# Side chains at a nanobody interface with dihydroorotate dehydrogenase B

The starting design is a 125-residue nanobody that lays its CDR3 loop across several strands of its target, the FAD-binding FR-type domain of the electron transfer subunit of Bacillus anthracis dihydroorotate dehydrogenase B (NAD(+)). Every structure and binding outcome here is a computed prediction, not a measurement.

Target sequence: MQKQNMIVVNQKEIAKNIYELVLQGTLVQQMNEPGQFVHIKVAEGIAPLLRRPISICNVDQEKNEFTMLYRAEGQGTKTLATRKQGEMVDVLGPLGHGFPV

Starting design: EVQLVESGGGLVQAGGSLRLFCAASGFALSERLSAWLRQAPGKRREWVAYIDKEGSTDYADSVRDRFTISRDNAKNTVSLQMNSLKPEDTAIYFCAAIEDDPDLPPTSRSIIPHWGQGTQVTVSS

Modelled complex:
């Protein structure tokens, strides 16, 4: 588990209030199991409530990219949705294990 | 088990038409946003069309007025009618359905997609 400032490769509203965010960084090399998630910092400060857990939806280890989907309905996720290509996002993870089914 | 299975892909000449189908099992498409995505060789996966649970639709600019997404709730299928096909429409097409992440708190706003194996569409010039 590691904290890394990751580069926004692309962010797009793919449906009303639904965003696809692609982030790049070497942290992706640790993303190796379905059901893993990250904690995304959505506001400035040090309080734990400034981070949100969001699932890793796709991983491209060759490009060091991962993809996440989220609803921009709360203040923090609305702020996250304003990030543009080239900006940085503070990412903590990967966390969690796939669950058995 | 949640599954999405695409079909209807193939080889078609430019200007032609194809209809893709996606059958869902293990969940109801009527309760979710459904979408079609595509991935051309060497390119990023692209969202091309979606239909929400209320039936509202939208399309990427590159396919607007040529592609039509529809859903049959009784058959639990979503389809993509593709008209006036161009060589740049050549790609693997994926059906997707989106749900709120069941393993994370609702306050996270996290969403997970399900998608199938894809179906190849090749448009020759």
């Amino acid at each position: 588990m590691q904290k890394q400032n990751m580069i926004v490769v692309n962010q797009k509203e793919i449906a009303k209030n639904i965003y696809e965010l692609v982030l790049q960084g070497t942290l992706v090399q640790q993303m190796n199991e379905p059901g893993q998630f990250v904690h995304i910092k959505v506001a400035e400060g040090i309080a734990p409530l400034l981070r949100r857990p969001i699932s890793i939806c796709n991983v491209d280890q060759e490009k060091n990219e991962f993809t996440m989907l989220y609803r921009a309905e709360g203040q923090g996720t609305k702020t996250l949705a304003t990030r543009k290509q080239g900006e940085m996002v503070d990412v903590l993870g990967p966390l969690g294990h796939g669950f058995p089914v | 088990e949640v599954q999405l299975v695409e079909s209807g892909g193939g080889l078609v000449q430019a200007g032609g038409s194809l209809r893709l189908f996606c059958a869902a099992s293990g969940f109801a498409l009527s309760e979710r946003l459904s979408a079609w995505l595509r991935q051309a060789p060497g390119k990023r996966r692209e969202w091309v069309a979606y239909i929400d649970k209320e039936g509202s639709t939208d399309y990427a600019d590159s396919v607007r007025d040529r592609f039509t997404i529809s859903r049959d709730n009784a058959k639990n299928t979503v389809s993509l009618q593709m008209n006036s096909l161009k060589p740049e429409d050549t790609a693997i097409y994926f059906c997707a359905a989106i749900e709120d992440d069941p393993d994370l708190p609702p306050t996270s706003r996290s969403i997970i997609p399900h998608w199938g194996q894809g179906t190849q569409v090749t448009v020759s010039s």

Numbering runs sequentially along each chain, with no antibody scheme. In CDR3, Leu104 rests on the target's Phe37, Pro53, Ile54 and Ser55, while residues 108 to 111 hydrogen-bond to the target's backbone. The binder's Asp100 forms a salt bridge with target Arg71, and its Asp101 hydrogen-bonds to target Ser55. Outside that loop, the binder's Trp47 and Tyr50 cover target Ile14, and its Arg44 pairs with target Glu65.

## CDR3 along the target's strands

The first step is Arg109→Trp. This binder arginine lies against the target's Arg71 and Thr77 and shares a backbone hydrogen bond with Arg71. In this binder, the mutation is predicted to reduce binding sharply. No reliable bound arrangement emerges, so there are no contacts to explain the loss. The starting design stays.

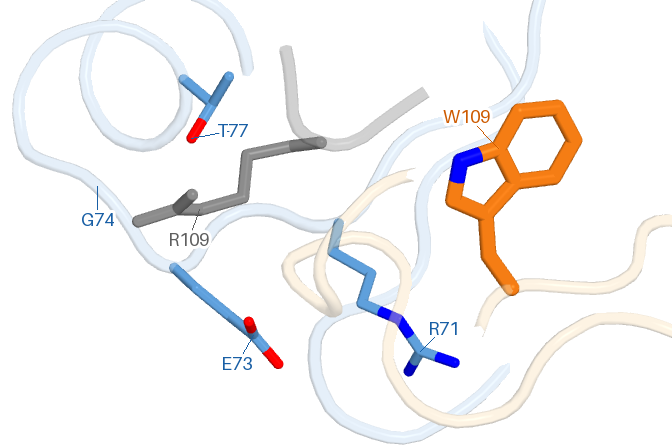
Arg109→Trp near target Arg71, Glu73, Gly74 and Thr77, with the old side chain gray, the new one orange and target residues blue. The close-ups each come from a single predicted structure, whose polar contacts are dashed; the text counts only contacts that most of the models share.

Ser110→Gly removes a side chain from a residue that touches target Ile54 and hydrogen-bonds to the backbone of Ser55. Relative to the starting design, it seems to disfavor predicted complex formation. The variant's placement is uncertain, but losing the hydroxyl and loosening the loop are both plausible costs.

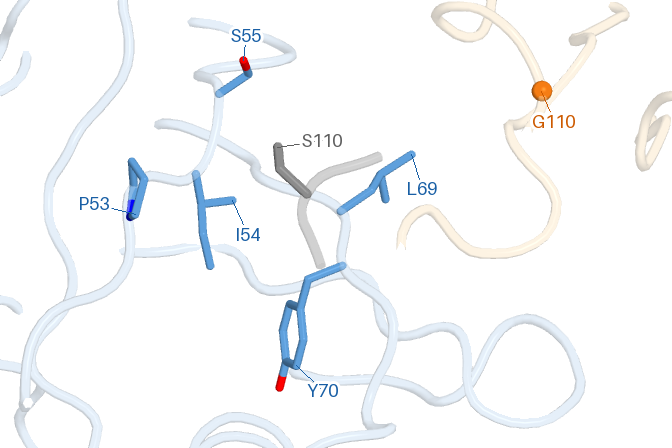
Ser110→Gly beside target Pro53, Ile54 and Ser55.

Pro105→Tyr replaces a proline that only grazes target Pro53. Predicted binding drops steeply, and the complex has no well-defined geometry. With so little direct contact to lose, the proline may matter mainly for shaping the loop next to the binder's Leu104.

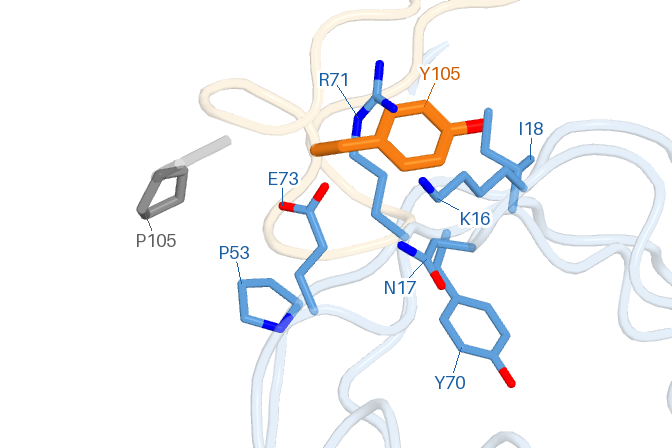
Pro105→Tyr with target residues including Ile18, Pro53, Tyr70 and Arg71.

Next comes Ile111→Met. The isoleucine sits among the target's Ile18, Leu69, Tyr70 and Arg71, bonded backbone to backbone with Leu69. The variant is predicted to be a stronger binder and becomes the best design so far. Methionine keeps all those contacts, and the binder's Ile98 now also meets target Leu69. An unbranched, flexible side chain may let the loop settle more comfortably on this largely hydrophobic patch.

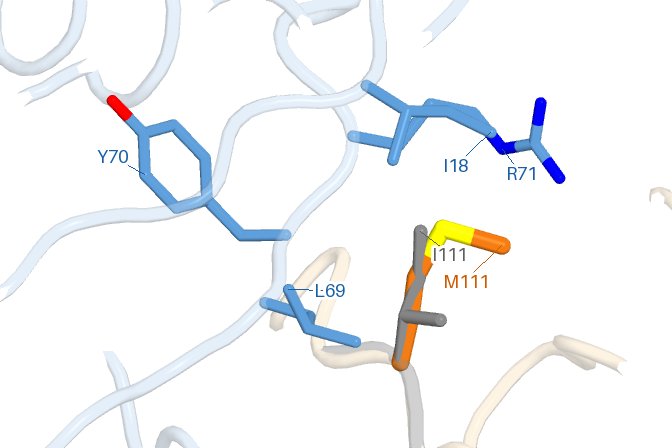
Ile111→Met among target Ile18, Leu69, Tyr70 and Arg71.

Met111→Asp puts a short acid where methionine touches those same four residues. This greatly reduces predicted binding, leaving no dependable model of the complex. Burying a carboxylate against target Ile18 and Leu69 probably costs more than nearby Arg71 can repay.

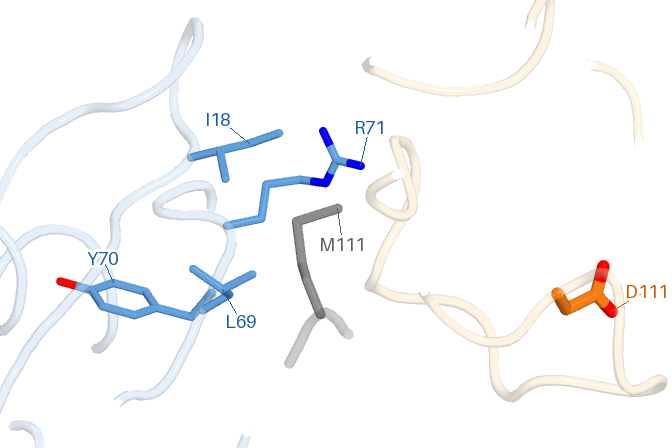
Met111→Asp with target Ile18, Leu69, Tyr70 and Arg71.

## The serines facing target Pro53 to Ser55

Ser108→Phe changes a serine that leans on target Pro53 and hydrogen-bonds to its backbone. Relative to the best design so far, it seems to strongly disfavor complex formation in the model. The binder cannot be placed with confidence. Phenylalanine has no hydroxyl for that bond, and its bulk may add to the trouble.

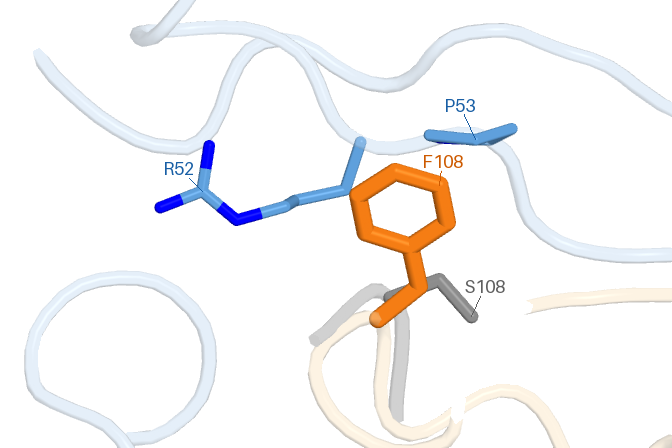
Ser108→Phe beside target Arg52 and Pro53.

Ser108→Asn offers the same Pro53 contact a polar amide. Expected binding falls far, again without a settled pose. Polarity alone appears insufficient, perhaps because asparagine holds its donor farther from the main chain than serine does.

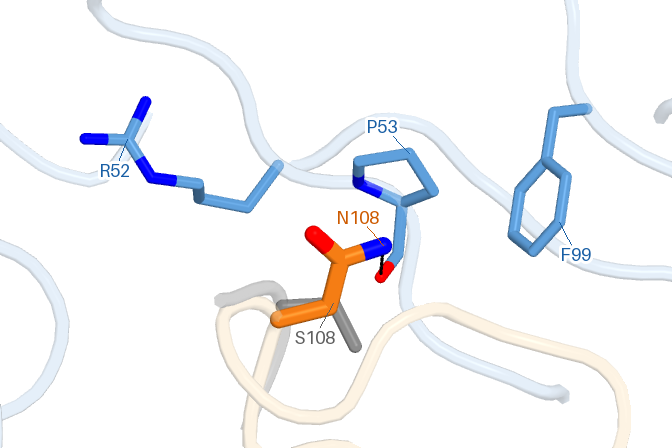
Ser108→Asn near target Arg52, Pro53 and Phe99.

Ser110→Met places a long nonpolar side chain where serine meets target Ile54 and the Ser55 backbone. This variant is predicted to be a much weaker binder, and no convincing complex forms. It probably gives up the hydrogen bond while crowding a close approach between the chains.

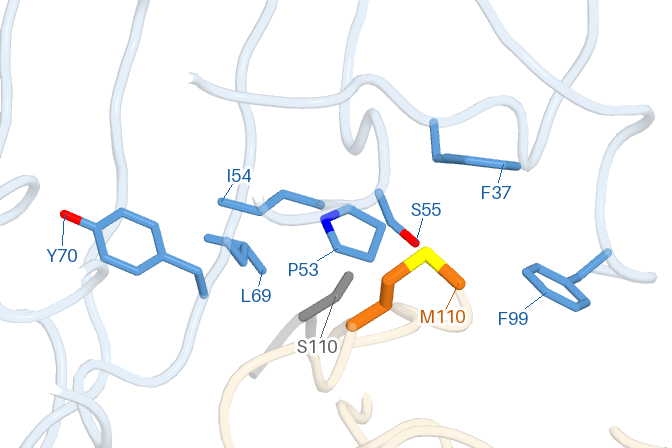
Ser110→Met with target residues including Phe37, Ile54, Ser55 and Leu69.

## The rim and center of the CDR3 contact

Asp103→Val alters a residue that touches target Phe99 in the starting design but has no consistent partner in the best design so far. In this binder, the mutation boosts predicted binding, and it is carried forward with Met111. Valine has no consistent target partner either, so the contacts do not explain the gain. An effect on loop shape or charge is possible.

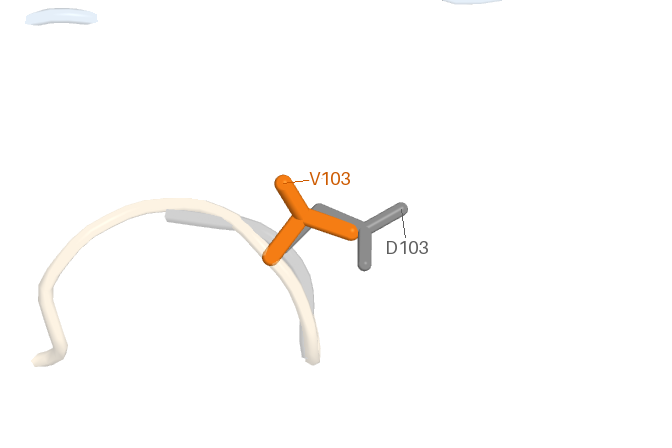
Asp103→Val, with no target residue close enough to be drawn.

Met111→Glu swaps the methionine lying on target Ile18, Leu69, Tyr70 and Arg71 for an acid of similar length. The change appears to weigh heavily against modelled complex formation, and the binder's position becomes unreliable. Since aspartate behaves alike, charge is a likelier cause than reach.

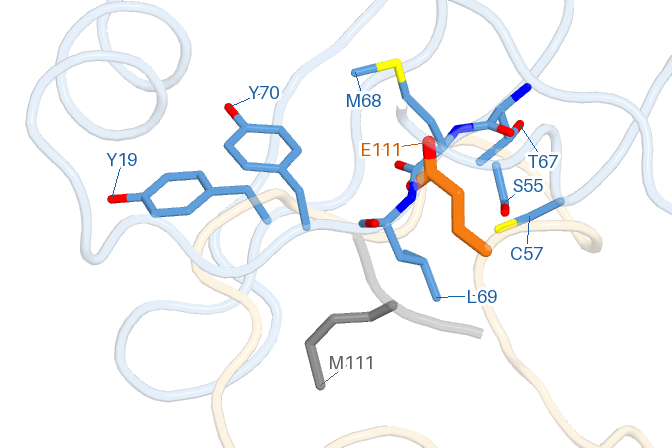
Met111→Glu with target residues including Ser55, Cys57, Leu69 and Tyr70.

Ile112→Pro changes a residue that just brushes target Ser55. Computed binding drops sharply, with no clear docking arrangement. Proline restricts the backbone and removes an amide hydrogen, which could distort the adjoining binder segment that pairs with target Leu69 and Arg71.

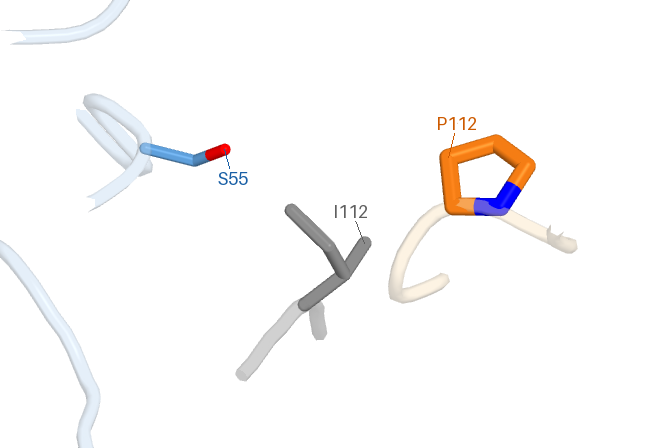
Ile112→Pro beside target Ser55.

Ser110→Asn puts an amide in place of the serine that contacts target Ile54 and bonds to the Ser55 backbone. The result is a far weaker predicted binder, lacking a trustworthy pose. As at position 108, the site seems to need serine's particular size and hydrogen-bond geometry.

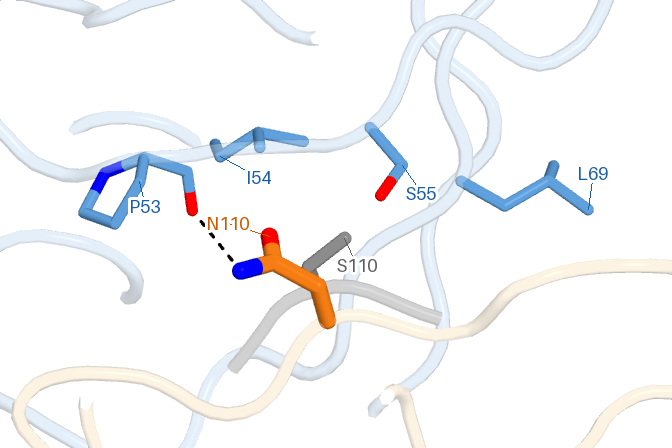
Ser110→Asn near target Pro53, Ile54, Ser55 and Leu69.

Arg109→Gly removes the side chain that lies against target Arg71 and Thr77. This boosts predicted binding, so Gly109 joins Val103 and Met111 in the best design so far. The packing disappears, but the backbone hydrogen bond to Arg71 remains. That bond may be the main contribution of this position, and removing a positive charge beside the target's arginine may relieve repulsion.

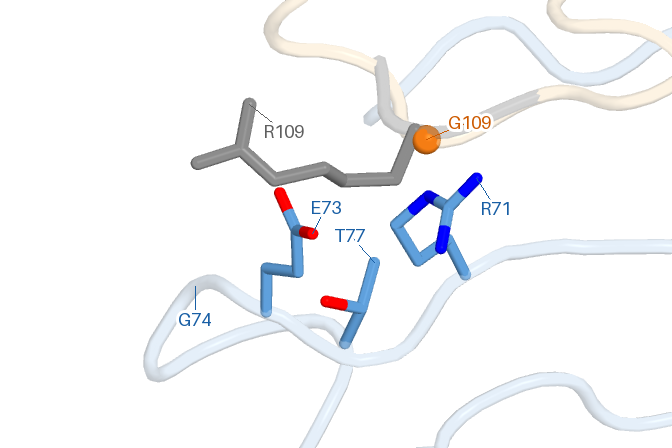
Arg109→Gly with target Arg71, Glu73, Gly74 and Thr77.

## Packing around target Pro53, Leu69 and Arg71

Ser108→Val trades the serine that touches and hydrogen-bonds to target Pro53 for a small nonpolar residue. Relative to the best design so far, it seems to strongly disfavor predicted complex formation. Valine still rests on Pro53, but the hydrogen bond is gone. That points to the hydroxyl as the valuable part of Ser108.

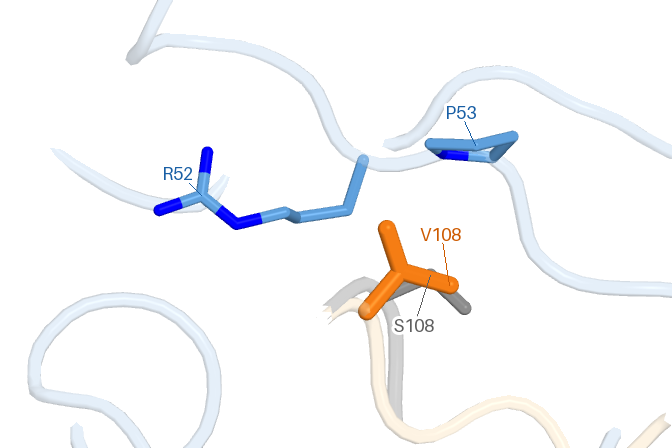
Ser108→Val beside target Arg52 and Pro53.

Pro113→Tyr replaces a proline seated on target Cys57 and Leu69. Predicted binding falls steeply, and the binder shifts. Tyrosine instead contacts target Ser55, with a hydrogen bond from its own backbone. The binder's Arg45, Asp58 and Asp101 gain contacts with target Asn58, Lys16 and Pro53, respectively, but its Leu33 leaves target Ala15 and its Trp47 loses target Glu20. The compact proline probably supports a seating that the new contacts cannot match.

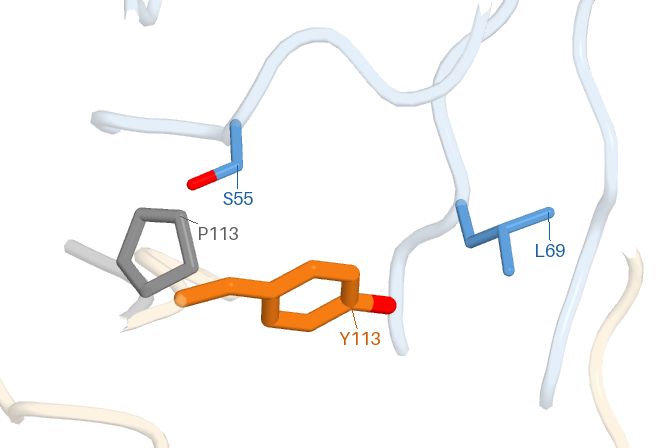
Pro113→Tyr with target Ser55 and Leu69.

Met111→Leu changes the shape of the hydrophobic residue facing target Ile18, Leu69, Tyr70 and Arg71. The variant is predicted to be about as effective a binder, and Met111 stays. Leucine retains all four partners and the backbone bond to Leu69. Unlike isoleucine, neither leucine nor methionine branches at the beta carbon, which may be why both suit this site.

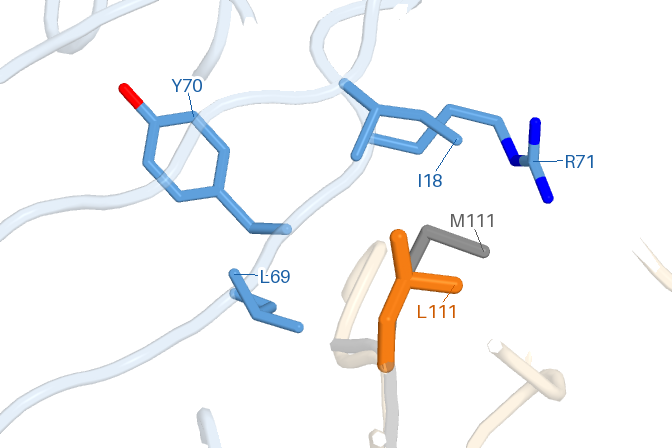
Met111→Leu among target Ile18, Leu69, Tyr70 and Arg71.

Gly109→Trp adds a large ring system where glycine makes only a backbone bond to target Arg71. In this binder, it leaves predicted binding essentially unaltered, and Gly109 is kept. Tryptophan preserves the bond and touches target Arg71, Glu73, Gly74 and Thr77, for no net benefit. The same residue fares very poorly in the starting design, which lacks Val103 and Met111. Tolerance here therefore seems to depend on the rest of the loop, though neither mutation can be singled out.

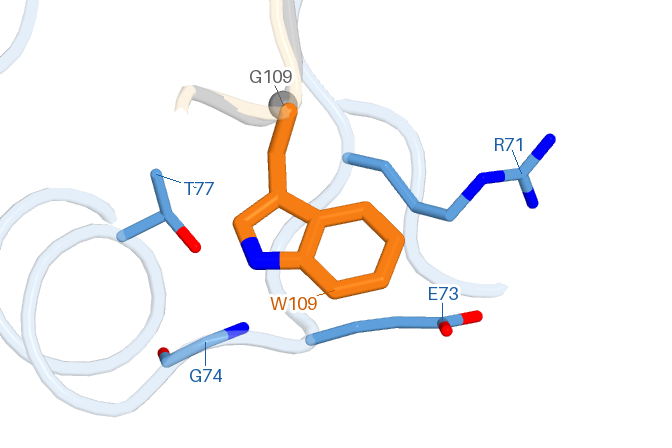
Gly109→Trp near target Arg71, Glu73, Gly74 and Thr77.

Ser110→Tyr keeps a hydroxyl at the position contacting target Ile54 and the Ser55 backbone, but mounts it on an aromatic ring. This appears to greatly disfavor complex formation in the model, and no pose is credible. The hydroxyl probably sits too far out to stand in for serine's, and the ring may not fit.

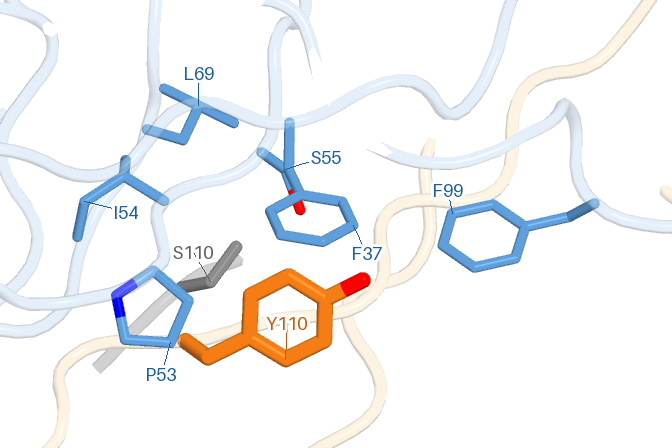
Ser110→Tyr with target residues including Phe37, Pro53, Ile54 and Ser55.

## The whole interface

The best design overall is Asp103→Val/Arg109→Gly/Ile111→Met. It ranks far above the starting design in predicted binding, although its modelled interface is only moderately confident.

Final design: EVQLVESGGGLVQAGGSLRLFCAASGFALSERLSAWLRQAPGKRREWVAYIDKEGSTDYADSVRDRFTISRDNAKNTVSLQMNSLKPEDTAIYFCAAIEDDPVLPPTSGSMIPHWGQGTQVTVSS

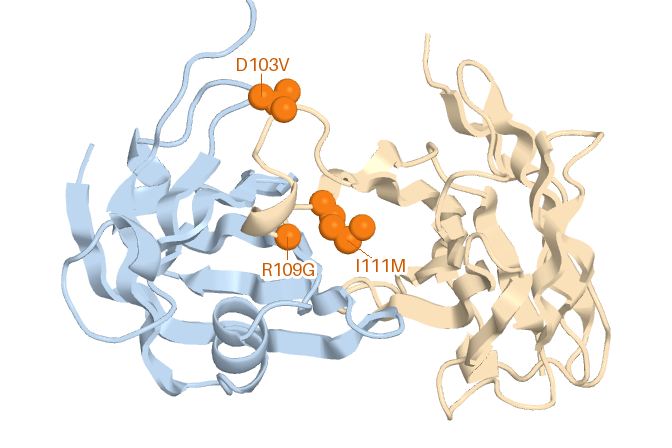
The final complex, with the target pale blue, the binder pale orange and the side chains of Val103, Gly109 and Met111 as orange spheres.

The predictions favor a CDR3 that hydrogen-bonds to the target's backbone and covers the hydrophobic surface beside it. They prefer serine at binder positions 108 and 110, bonded to target Pro53 and Ser55, over every replacement tried. At 111 they favor methionine or leucine against target Ile18 and Leu69. At 109 a backbone bond to target Arg71 seems sufficient: glycine outranks arginine, and tryptophan keeps pace only in the later background. Valine is preferred to aspartate at 103, for no reason visible in the contacts.

The binder's Leu33, Trp47, Tyr50, Ile98 and Leu104 supply further packing, and its Arg44, Asp100 and Asp101 supply polar contacts, though none is varied here. The predictions argue against acids at 111, against removing or displacing either serine hydroxyl, against proline at 112, and against tyrosine in place of Pro105 or Pro113.